# Substitutions in a minibinder against a DUF4364 family protein

The target is a DUF4364 family protein from the Terrabacteria group.

Target sequence: MINKSLIGSSFETSLRVMLILDELSNFILDEQQLSCIDFIAIYGANFHILDNNLHGNSHLSYSEFSAKSQLVSNSIKLLVIKKYVELIIDDKGYVYKLSENGKQITSKFSNDYSNLYRIALREVLSTFPTLNSYQMKNFIYSTTIQSLED

Starting binder: GLEKVKETLEEILERVENNDLEDVLELKRKVRSARIDVEAEVEDEELRDELLKTLSAVSGKLTLVASGFEPIEELIEVIKEAIEVAEEIIEAVQ

A model of the two together, with the target as the first chain:
């Protein structure tokens, strides 16, 4: 059972972070990777990932990426505090994975939104098989510049 | 069947070689459908995973090339490799 108090004002972003960590559990991901993955997935049509954007149409801008990244950062902190996500310190720095409780809660999501989001995550992985944050940031930057020129 | 997977890849290759990337999402949908066929048709886990990996590579390159992030030659090369893998697997499972 999902506790509504976990969700608060950024509940959708917290759900998406958990979905990333569940779907891409073969990876140990840092905050930059999570931010890039989420941004590309939610604006999948703008990035030629899926037919429609999950969050409506947008003029993609780097300031929007920065704003969405802050939501992801805040959601990670909340999820760690609530013990749904584990913080791991390794050679890469701060990295994250689902806790067992987080995995159990995440496995209960099967609505249309979460299913479409998981499909988008798989397409992001197909595009960036190593989920390299530098590659993903360059892709985001290139796409936002192209949108301005249109 | 697997012959249909190969035919799909050949259709995609022809469209890409003619610079027909107007509807890249249609091409990606065809690749996703091909993945479903592979999952249903190929019992050998190693061969199945190999073909699924190459199909995923095609889907990823479709995105990168359509976005102007990589040159079309990268996509052509990956599709040709996927066709070769599909042919090898068709021979292996007959």
């Amino acid at each position: 059972m999902i506790n509504k108090s976990l969700i608060g004002s950024s509940f959708e972003t917290s759900l998406r972070v958990m979905l990333i960590l569940d779907e891409l559990s073969n990876f140990i991901l840092d905050e930059q990777q999570l931010s890039c993955i989420d941004f590309i997935a939610i604006y999948g049509a703008n990035f030629h990932i899926l037919d429609n954007n999950l969050h409506g149409n947008s003029h993609l801008s780097y300031s929007e990426f920065s704003a969405k990244s802050q939501l992801v950062s805040n959601s990670i902190k909340l999820l760690v505090i609530k013990k749904y996500v584990e913080l791991i310190i390794d050679d890469k720095g701060y990295v994250y994975k689902l806790s067992e409780n987080g995995k159990q809660i995440t496995s209960k999501f099967s609505n249309d939104y979460s299913n479409l989001y998981r499909i988008a995550l798989r397409e992001v992985l197909s595009t960036f098989p190593t989920l390299n944050s530098y590659q993903m940031k360059n892709f985001i930057y290139s796409t936002t510049i192209q949108s301005l020129e249109d | 069947g697997l012959e249909k997977v190969k035919e799909t890849l050949e259709e995609i290759l022809e469209r890409v070689e003619n610079n027909d990337l107007e509807d890249v999402l249609e091409l990606k949908r065809k690749v996703r459908s091909a993945r479903i066929d592979v999952e249903a048709e190929v019992e050998d886990e190693e061969l199945r995973d190999e073909l699924l990996k190459t199909l995923s590579a095609v889907s990823g390159k479709l995105t990168l090339v359509a976005s102007g992030f990589e040159p079309i030659e990268e996509l052509i090369e990956v599709i040709k490799e996927a066709i070769e893998v599909a042919e090898e697997i068709i021979e292996a499972v007959q």

All structures and outcomes here are model predictions, and none has been tested by experiment.

## Mutant 1: L64S and S67A

Binder Leu64, in helix 3, rests against target Thr127, Phe128 and Phe139. Nearby binder Ser67 hydrogen-bonds to target His48 and touches Phe139. Together, L64S and S67A are predicted to weaken binding greatly. The mutant cannot be placed reliably on the target. Losing both a hydrophobic contact and a hydroxyl may be responsible, but their effects cannot be separated. The starting binder remains the best design so far.

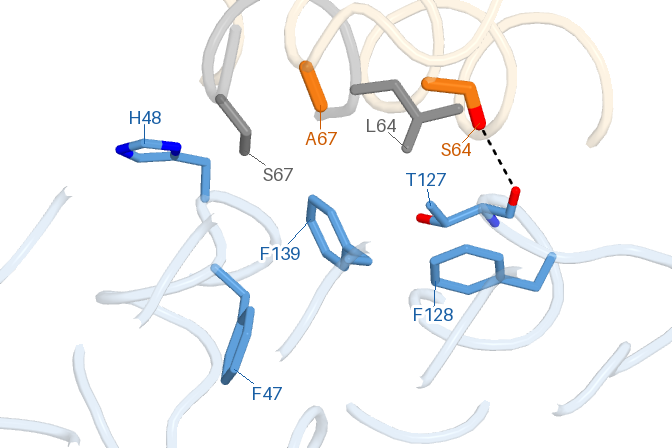
L64S and S67A near target His48, Thr127, Phe128 and Phe139, with old side chains in gray, new ones in orange and target residues in blue. Dashes in these pictures mark polar contacts in a single prediction; some don't hold up in repeat predictions, and the text doesn't count them.

## Mutant 2: L64R

L64R alone replaces the leucine that meets target Thr127, Phe128 and Phe139. This mutant is classified as strongly affinity-reducing in the prediction and is dropped. Again, no dependable binding arrangement emerges. Arginine is long and charged, while serine is small and polar, so both results suggest that this largely aromatic patch prefers a hydrophobic partner.

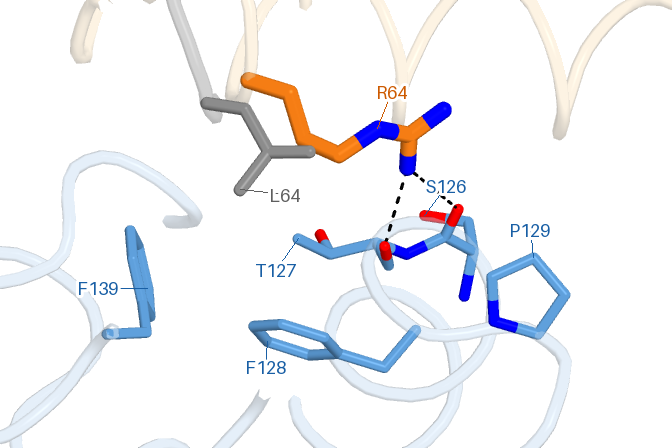
L64R beside target Thr127, Phe128 and Phe139.

## Mutant 3: L25V and F69H

Binder Leu25, in helix 2, contacts target His48, Leu50 and Asp51. Phe69, in a binder loop, lies against target Asn138, Phe139 and Ser142. With L25V and F69H, predicted binding stays about level with the best design so far, and neither is kept.

Val25 reaches the same partners as leucine, while His69 touches Phe139 and hydrogen-bonds to Ser142. Binder Thr63 loses its packing and backbone hydrogen bond with target His48, and binder Ser67 loses contact with Phe139. Gains and losses may roughly cancel.

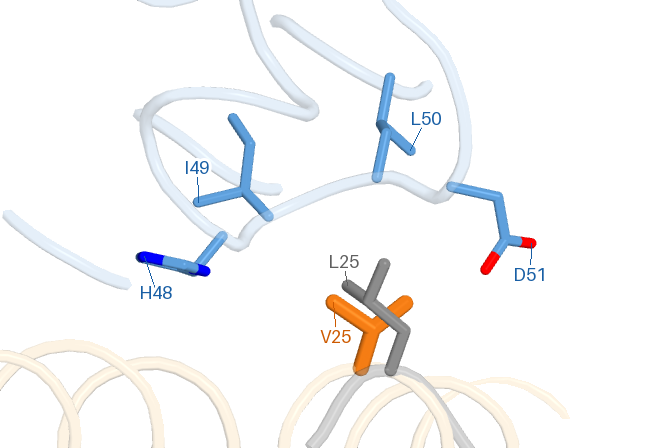
L25V beside target His48, Ile49, Leu50 and Asp51.

## Mutant 4: F69S

F69S removes the ring that meets target Asn138, Phe139 and Ser142. Given this substitution, the binder is expected to bind the target much as before, so the change is not adopted. Ser69 only grazes Phe139. The ring evidently contributes little, a reminder that a residue can touch the target without being essential.

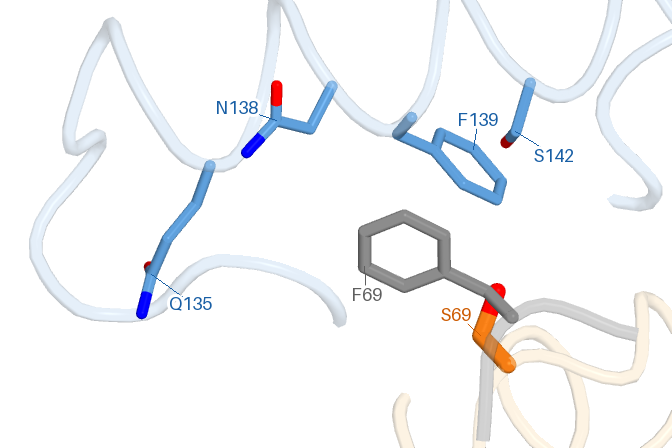
F69S near target Asn138, Phe139 and Ser142.

## Mutant 5: S56D

Binder Ser56, in helix 3, makes only glancing contact with target Ser126. S56D leaves predicted binding essentially unchanged and is not kept. Asp56 is just as loosely engaged with Ser126, so the added charge probably sits too peripherally to matter.

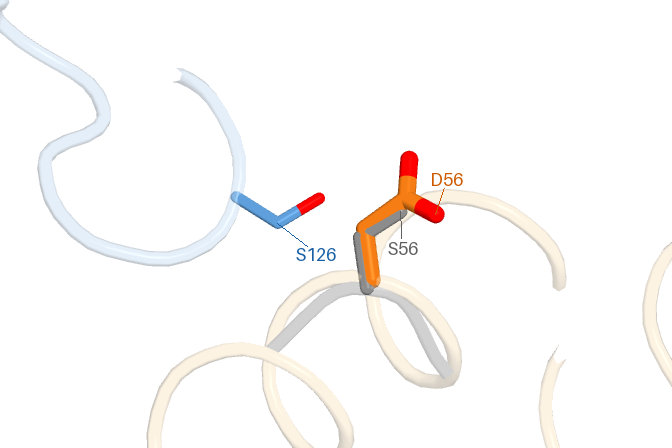
S56D near target Ser126.

## Mutant 6: A66V

Binder Ala66, in helix 3, just brushes target His48. The prediction classifies the A66V mutant as affinity-enhancing, and it becomes the best design so far. Val66 sits firmly against His48, and neighboring binder Ser67 gains a backbone-mediated hydrogen bond with target Gln146. Valine's extra methyl groups may improve the fit in this design, although the benefit could also come from the adjustment next door.

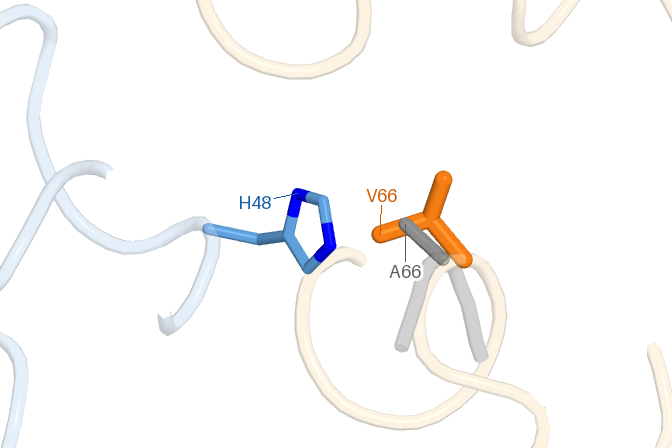
A66V beside target His48.

## Mutant 7: F69M and L75A

Binder Phe69 now contacts target Asn138 and Phe139, while Leu75, in binder helix 4, has no consistent target partner. With F69M and L75A, predicted binding improves on the best design so far, and both are carried forward alongside A66V. Met69 touches the same residues as phenylalanine, and Ala75 also makes no lasting contact. The contacts do not explain the gain, and neither substitution can be credited alone.

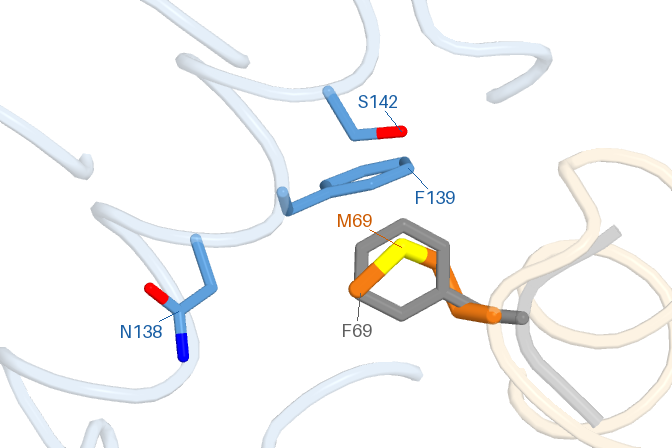
F69M near target Asn138, Phe139 and Ser142.

## Mutant 8: G60Y

Binder Gly60, in helix 3, lightly touches target Ser126 and Thr127. If the binder is given G60Y, it is expected to bind far worse, so glycine stays. The mutant has no reliable placement on the target. Glycine lacks a side chain and lets a helix approach closely, and a tyrosine ring probably has no room here. Sparse contact need not mean empty space.

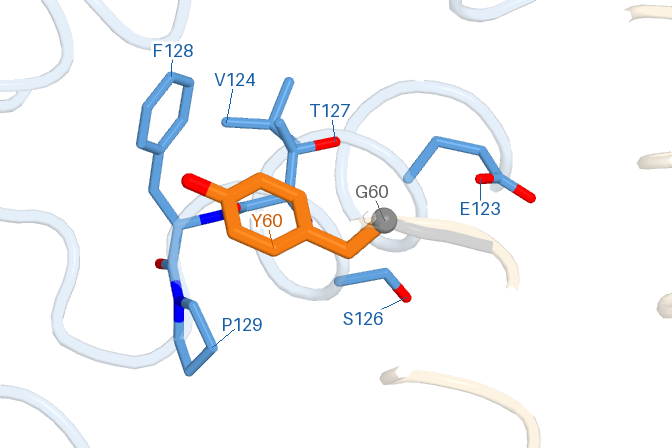
G60Y laid onto the earlier design's pose, near target Glu123, Ser126, Thr127 and Phe128.

## Mutant 9: L25F

Binder Leu25 lies against target His48, Leu50 and Asp51. L25F greatly strengthens predicted binding and joins the best design so far. Phe25 keeps those partners and also reaches target Ala45 and Ile49. Its broad, nonpolar ring seems to cover this target loop and the adjoining helix more fully than leucine does.

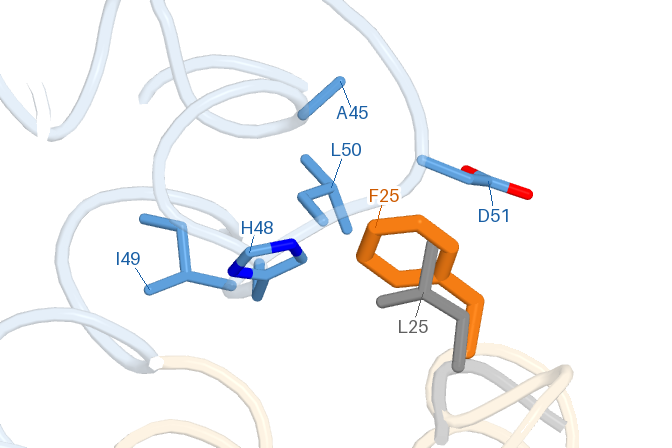
L25F among target Ala45, His48, Ile49, Leu50 and Asp51.

## Mutant 10: R32K and M69L

Binder Arg32, in helix 2, forms a salt bridge with target Glu123, and binder Met69 currently touches target Phe139. The mutant combining R32K and M69L is classified as strongly affinity-reducing by prediction, and neither substitution is retained.

Leu69 still meets Phe139, but Lys32 finds no stable partner. Binder Phe25 also loses target Ala45, and binder Lys28 loses target Ile49. These losses all lie along helix 2, which casts suspicion on R32K, though this pair alone cannot establish the cause.

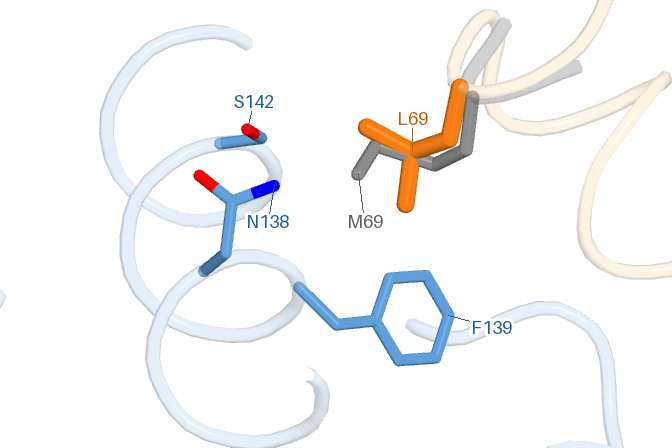
M69L near target Asn138, Phe139 and Ser142.

## Mutant 11: T63I

Binder Thr63, in helix 3, hydrogen-bonds to the backbone of target His48 and nestles among His48, Ile49, Thr127 and Phe139. With T63I, predicted binding deteriorates sharply relative to the best design so far, so threonine stays. No trustworthy complex is obtained. Isoleucine shares threonine's branching but is larger and lacks the hydroxyl, so it probably crowds the site while leaving the target backbone without its partner.

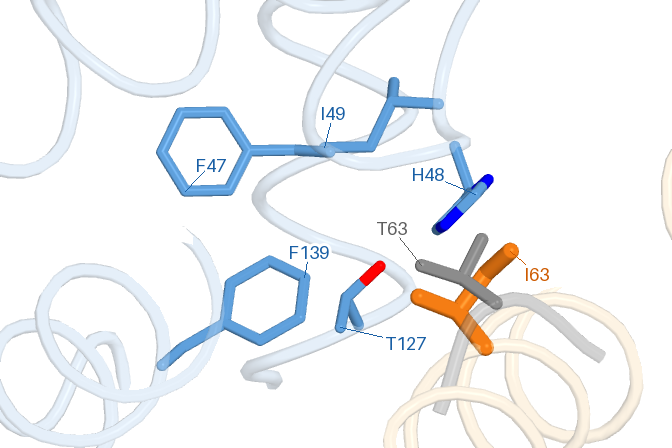
T63I among target Phe47, His48, Ile49, Thr127 and Phe139.

## Mutant 12: V66A

V66A returns the binder valine that rests against target His48 to alanine. The resulting binder is predicted to bind about as well, and Val66 is retained. In this design Ala66 also sits against His48, and binder Val24 gains contact with that histidine. Valine's earlier advantage therefore seems to depend on context, perhaps because the intervening substitutions change how His48 is held.

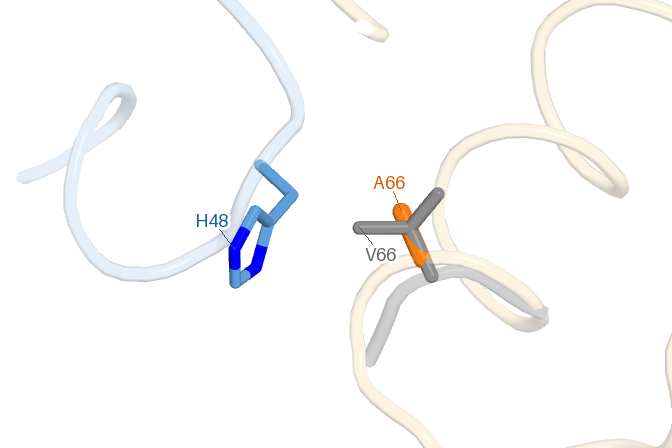
V66A beside target His48.

## Mutant 13: V66N

V66N puts a polar amide in place of the valine against target His48. It is predicted to weaken binding substantially and is discarded. Asn66 hydrogen-bonds to His48, while binder Phe25 loses target Ala45. Since alanine and valine both serve here, a small nonpolar surface appears preferable. The new hydrogen bond may not repay the cost of stripping water from the amide and disturbing nearby packing.

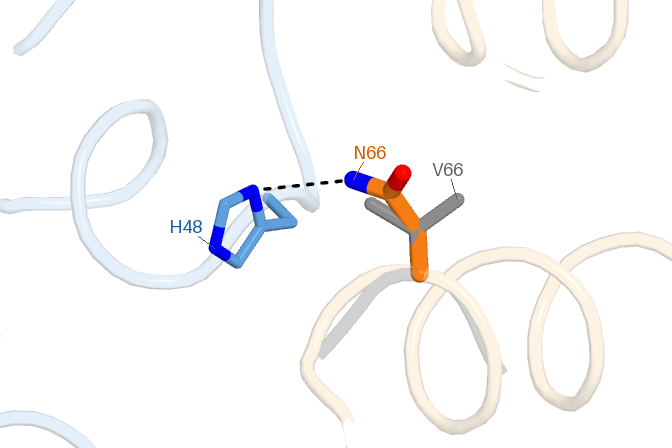
V66N beside target His48.

## Mutant 14: F25Y

F25Y adds a hydroxyl to the binder ring that contacts target Ala45 and His48 through Asp51. The predicted classification is affinity-reducing, so Phe25 stays. Tyr25 hydrogen-bonds to the backbones of Ala45 and Leu50 and still touches His48, Leu50 and Asp51, but it no longer packs with Ala45 or Ile49. Accommodating the hydroxyl probably shifts the ring away from its snuggest fit.

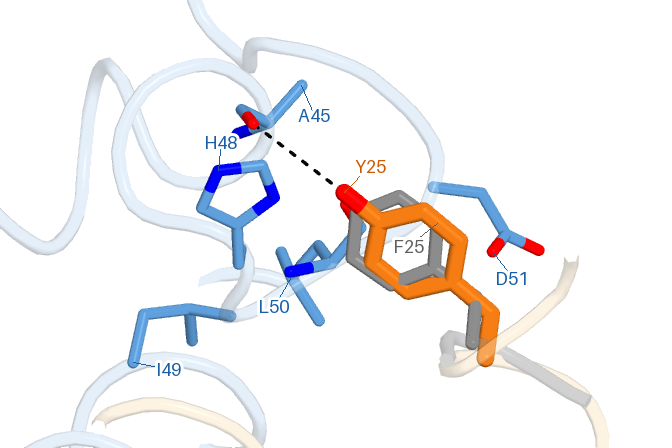
F25Y among target Ala45, His48, Ile49, Leu50 and Asp51.

## Mutant 15: R32K

R32K, now on its own, replaces the arginine that pairs with target Glu123. Predicted binding falls far below that of the best design so far, and Arg32 is kept. As in mutant 10, Lys32 has no lasting contact, binder Phe25 loses target Ala45, and binder Lys28 loses target Ile49. R32K is thus sufficient for a large predicted loss without M69L. Lysine preserves the charge, but arginine's reach and flat guanidinium group seem necessary to hold Glu123 and seat helix 2.

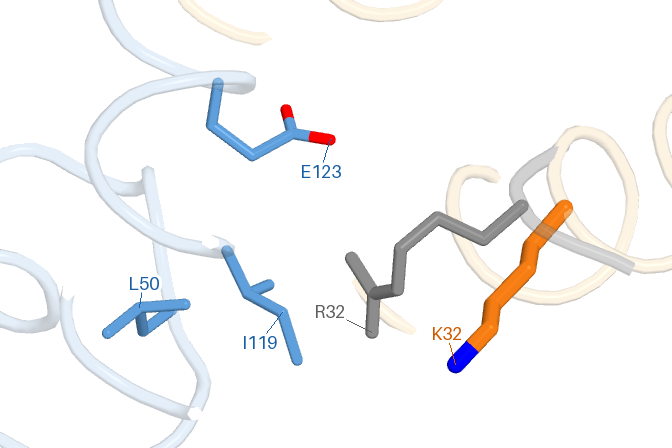
R32K near target Leu50, Ile119 and Glu123.

## Mutant 16: F25M and S67N

Binder Phe25 covers target Ala45 and His48 through Asp51. Binder Ser67 hydrogen-bonds to target His48, touches Phe139 and has a backbone-mediated hydrogen bond with Gln146. Given F25M and S67N, the binder is predicted to bind worse, and neither is adopted.

Met25 reaches only His48 and Leu50. Asn67 keeps the His48 bond and Phe139 contact, gains a hydrogen bond to the backbone of target Phe47, and loses Gln146. Binder Val24 gains contact with His48, while binder Thr63 stops packing against it and binder Lys28 loses Ile49. Reduced coverage at position 25 is a plausible cause, but either substitution could contribute.

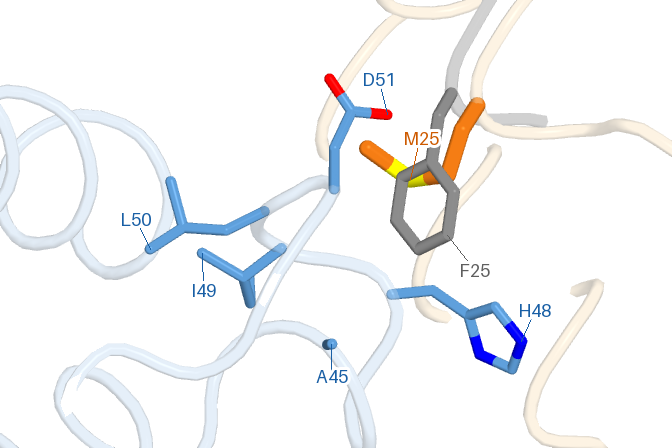
F25M among target Ala45, His48, Ile49, Leu50 and Asp51.

## The final design

The best design overall is mutant 9, carrying L25F, A66V, F69M and L75A. It is predicted to bind far better than the starting binder, with a confidently modelled interface.

Final binder: GLEKVKETLEEILERVENNDLEDVFELKRKVRSARIDVEAEVEDEELRDELLKTLSAVSGKLTLVVSGMEPIEEAIEVIKEAIEVAEEIIEAVQ

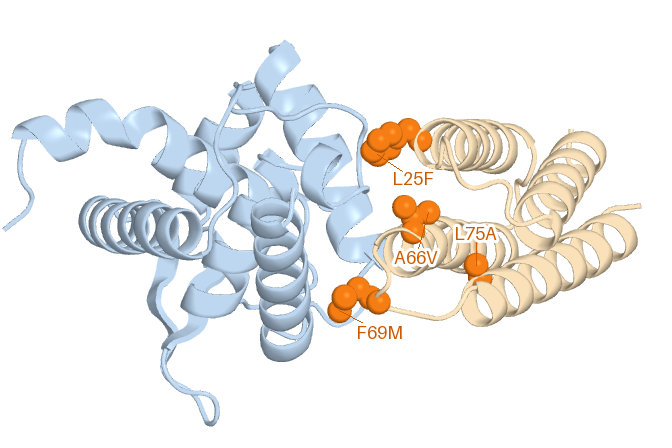
The final complex, with the target in pale blue, the binder in pale orange and side chains that differ from the start as orange spheres.

## What this target wants from a binder

On binder helix 2, the predictions favor phenylalanine at position 25, spread across target Ala45 and the loop from His48 to Asp51. They also favor arginine at 32, paired with target Glu123. Binder Lys28 and Ser59 engage Glu123 too, and binder Arg29 pairs with Asp51, though these three were never varied.

On helix 3, the predictions favor glycine at 60, threonine at 63 to bond with the target His48 backbone, and hydrophobic leucine at 64 against Thr127 and Phe128. Position 66 suits a small nonpolar residue beside His48. Ser67 links His48, Phe139 and Gln146, but was never changed alone. Positions 56 and 69 appear more tolerant.

The predictions argue against bulk at 60, isoleucine at 63, charge at 64, asparagine at 66, tyrosine at 25 and lysine at 32. At this interface, they favor preserving close nonpolar packing and the existing polar anchors over adding hydrogen bonds that disturb the fit.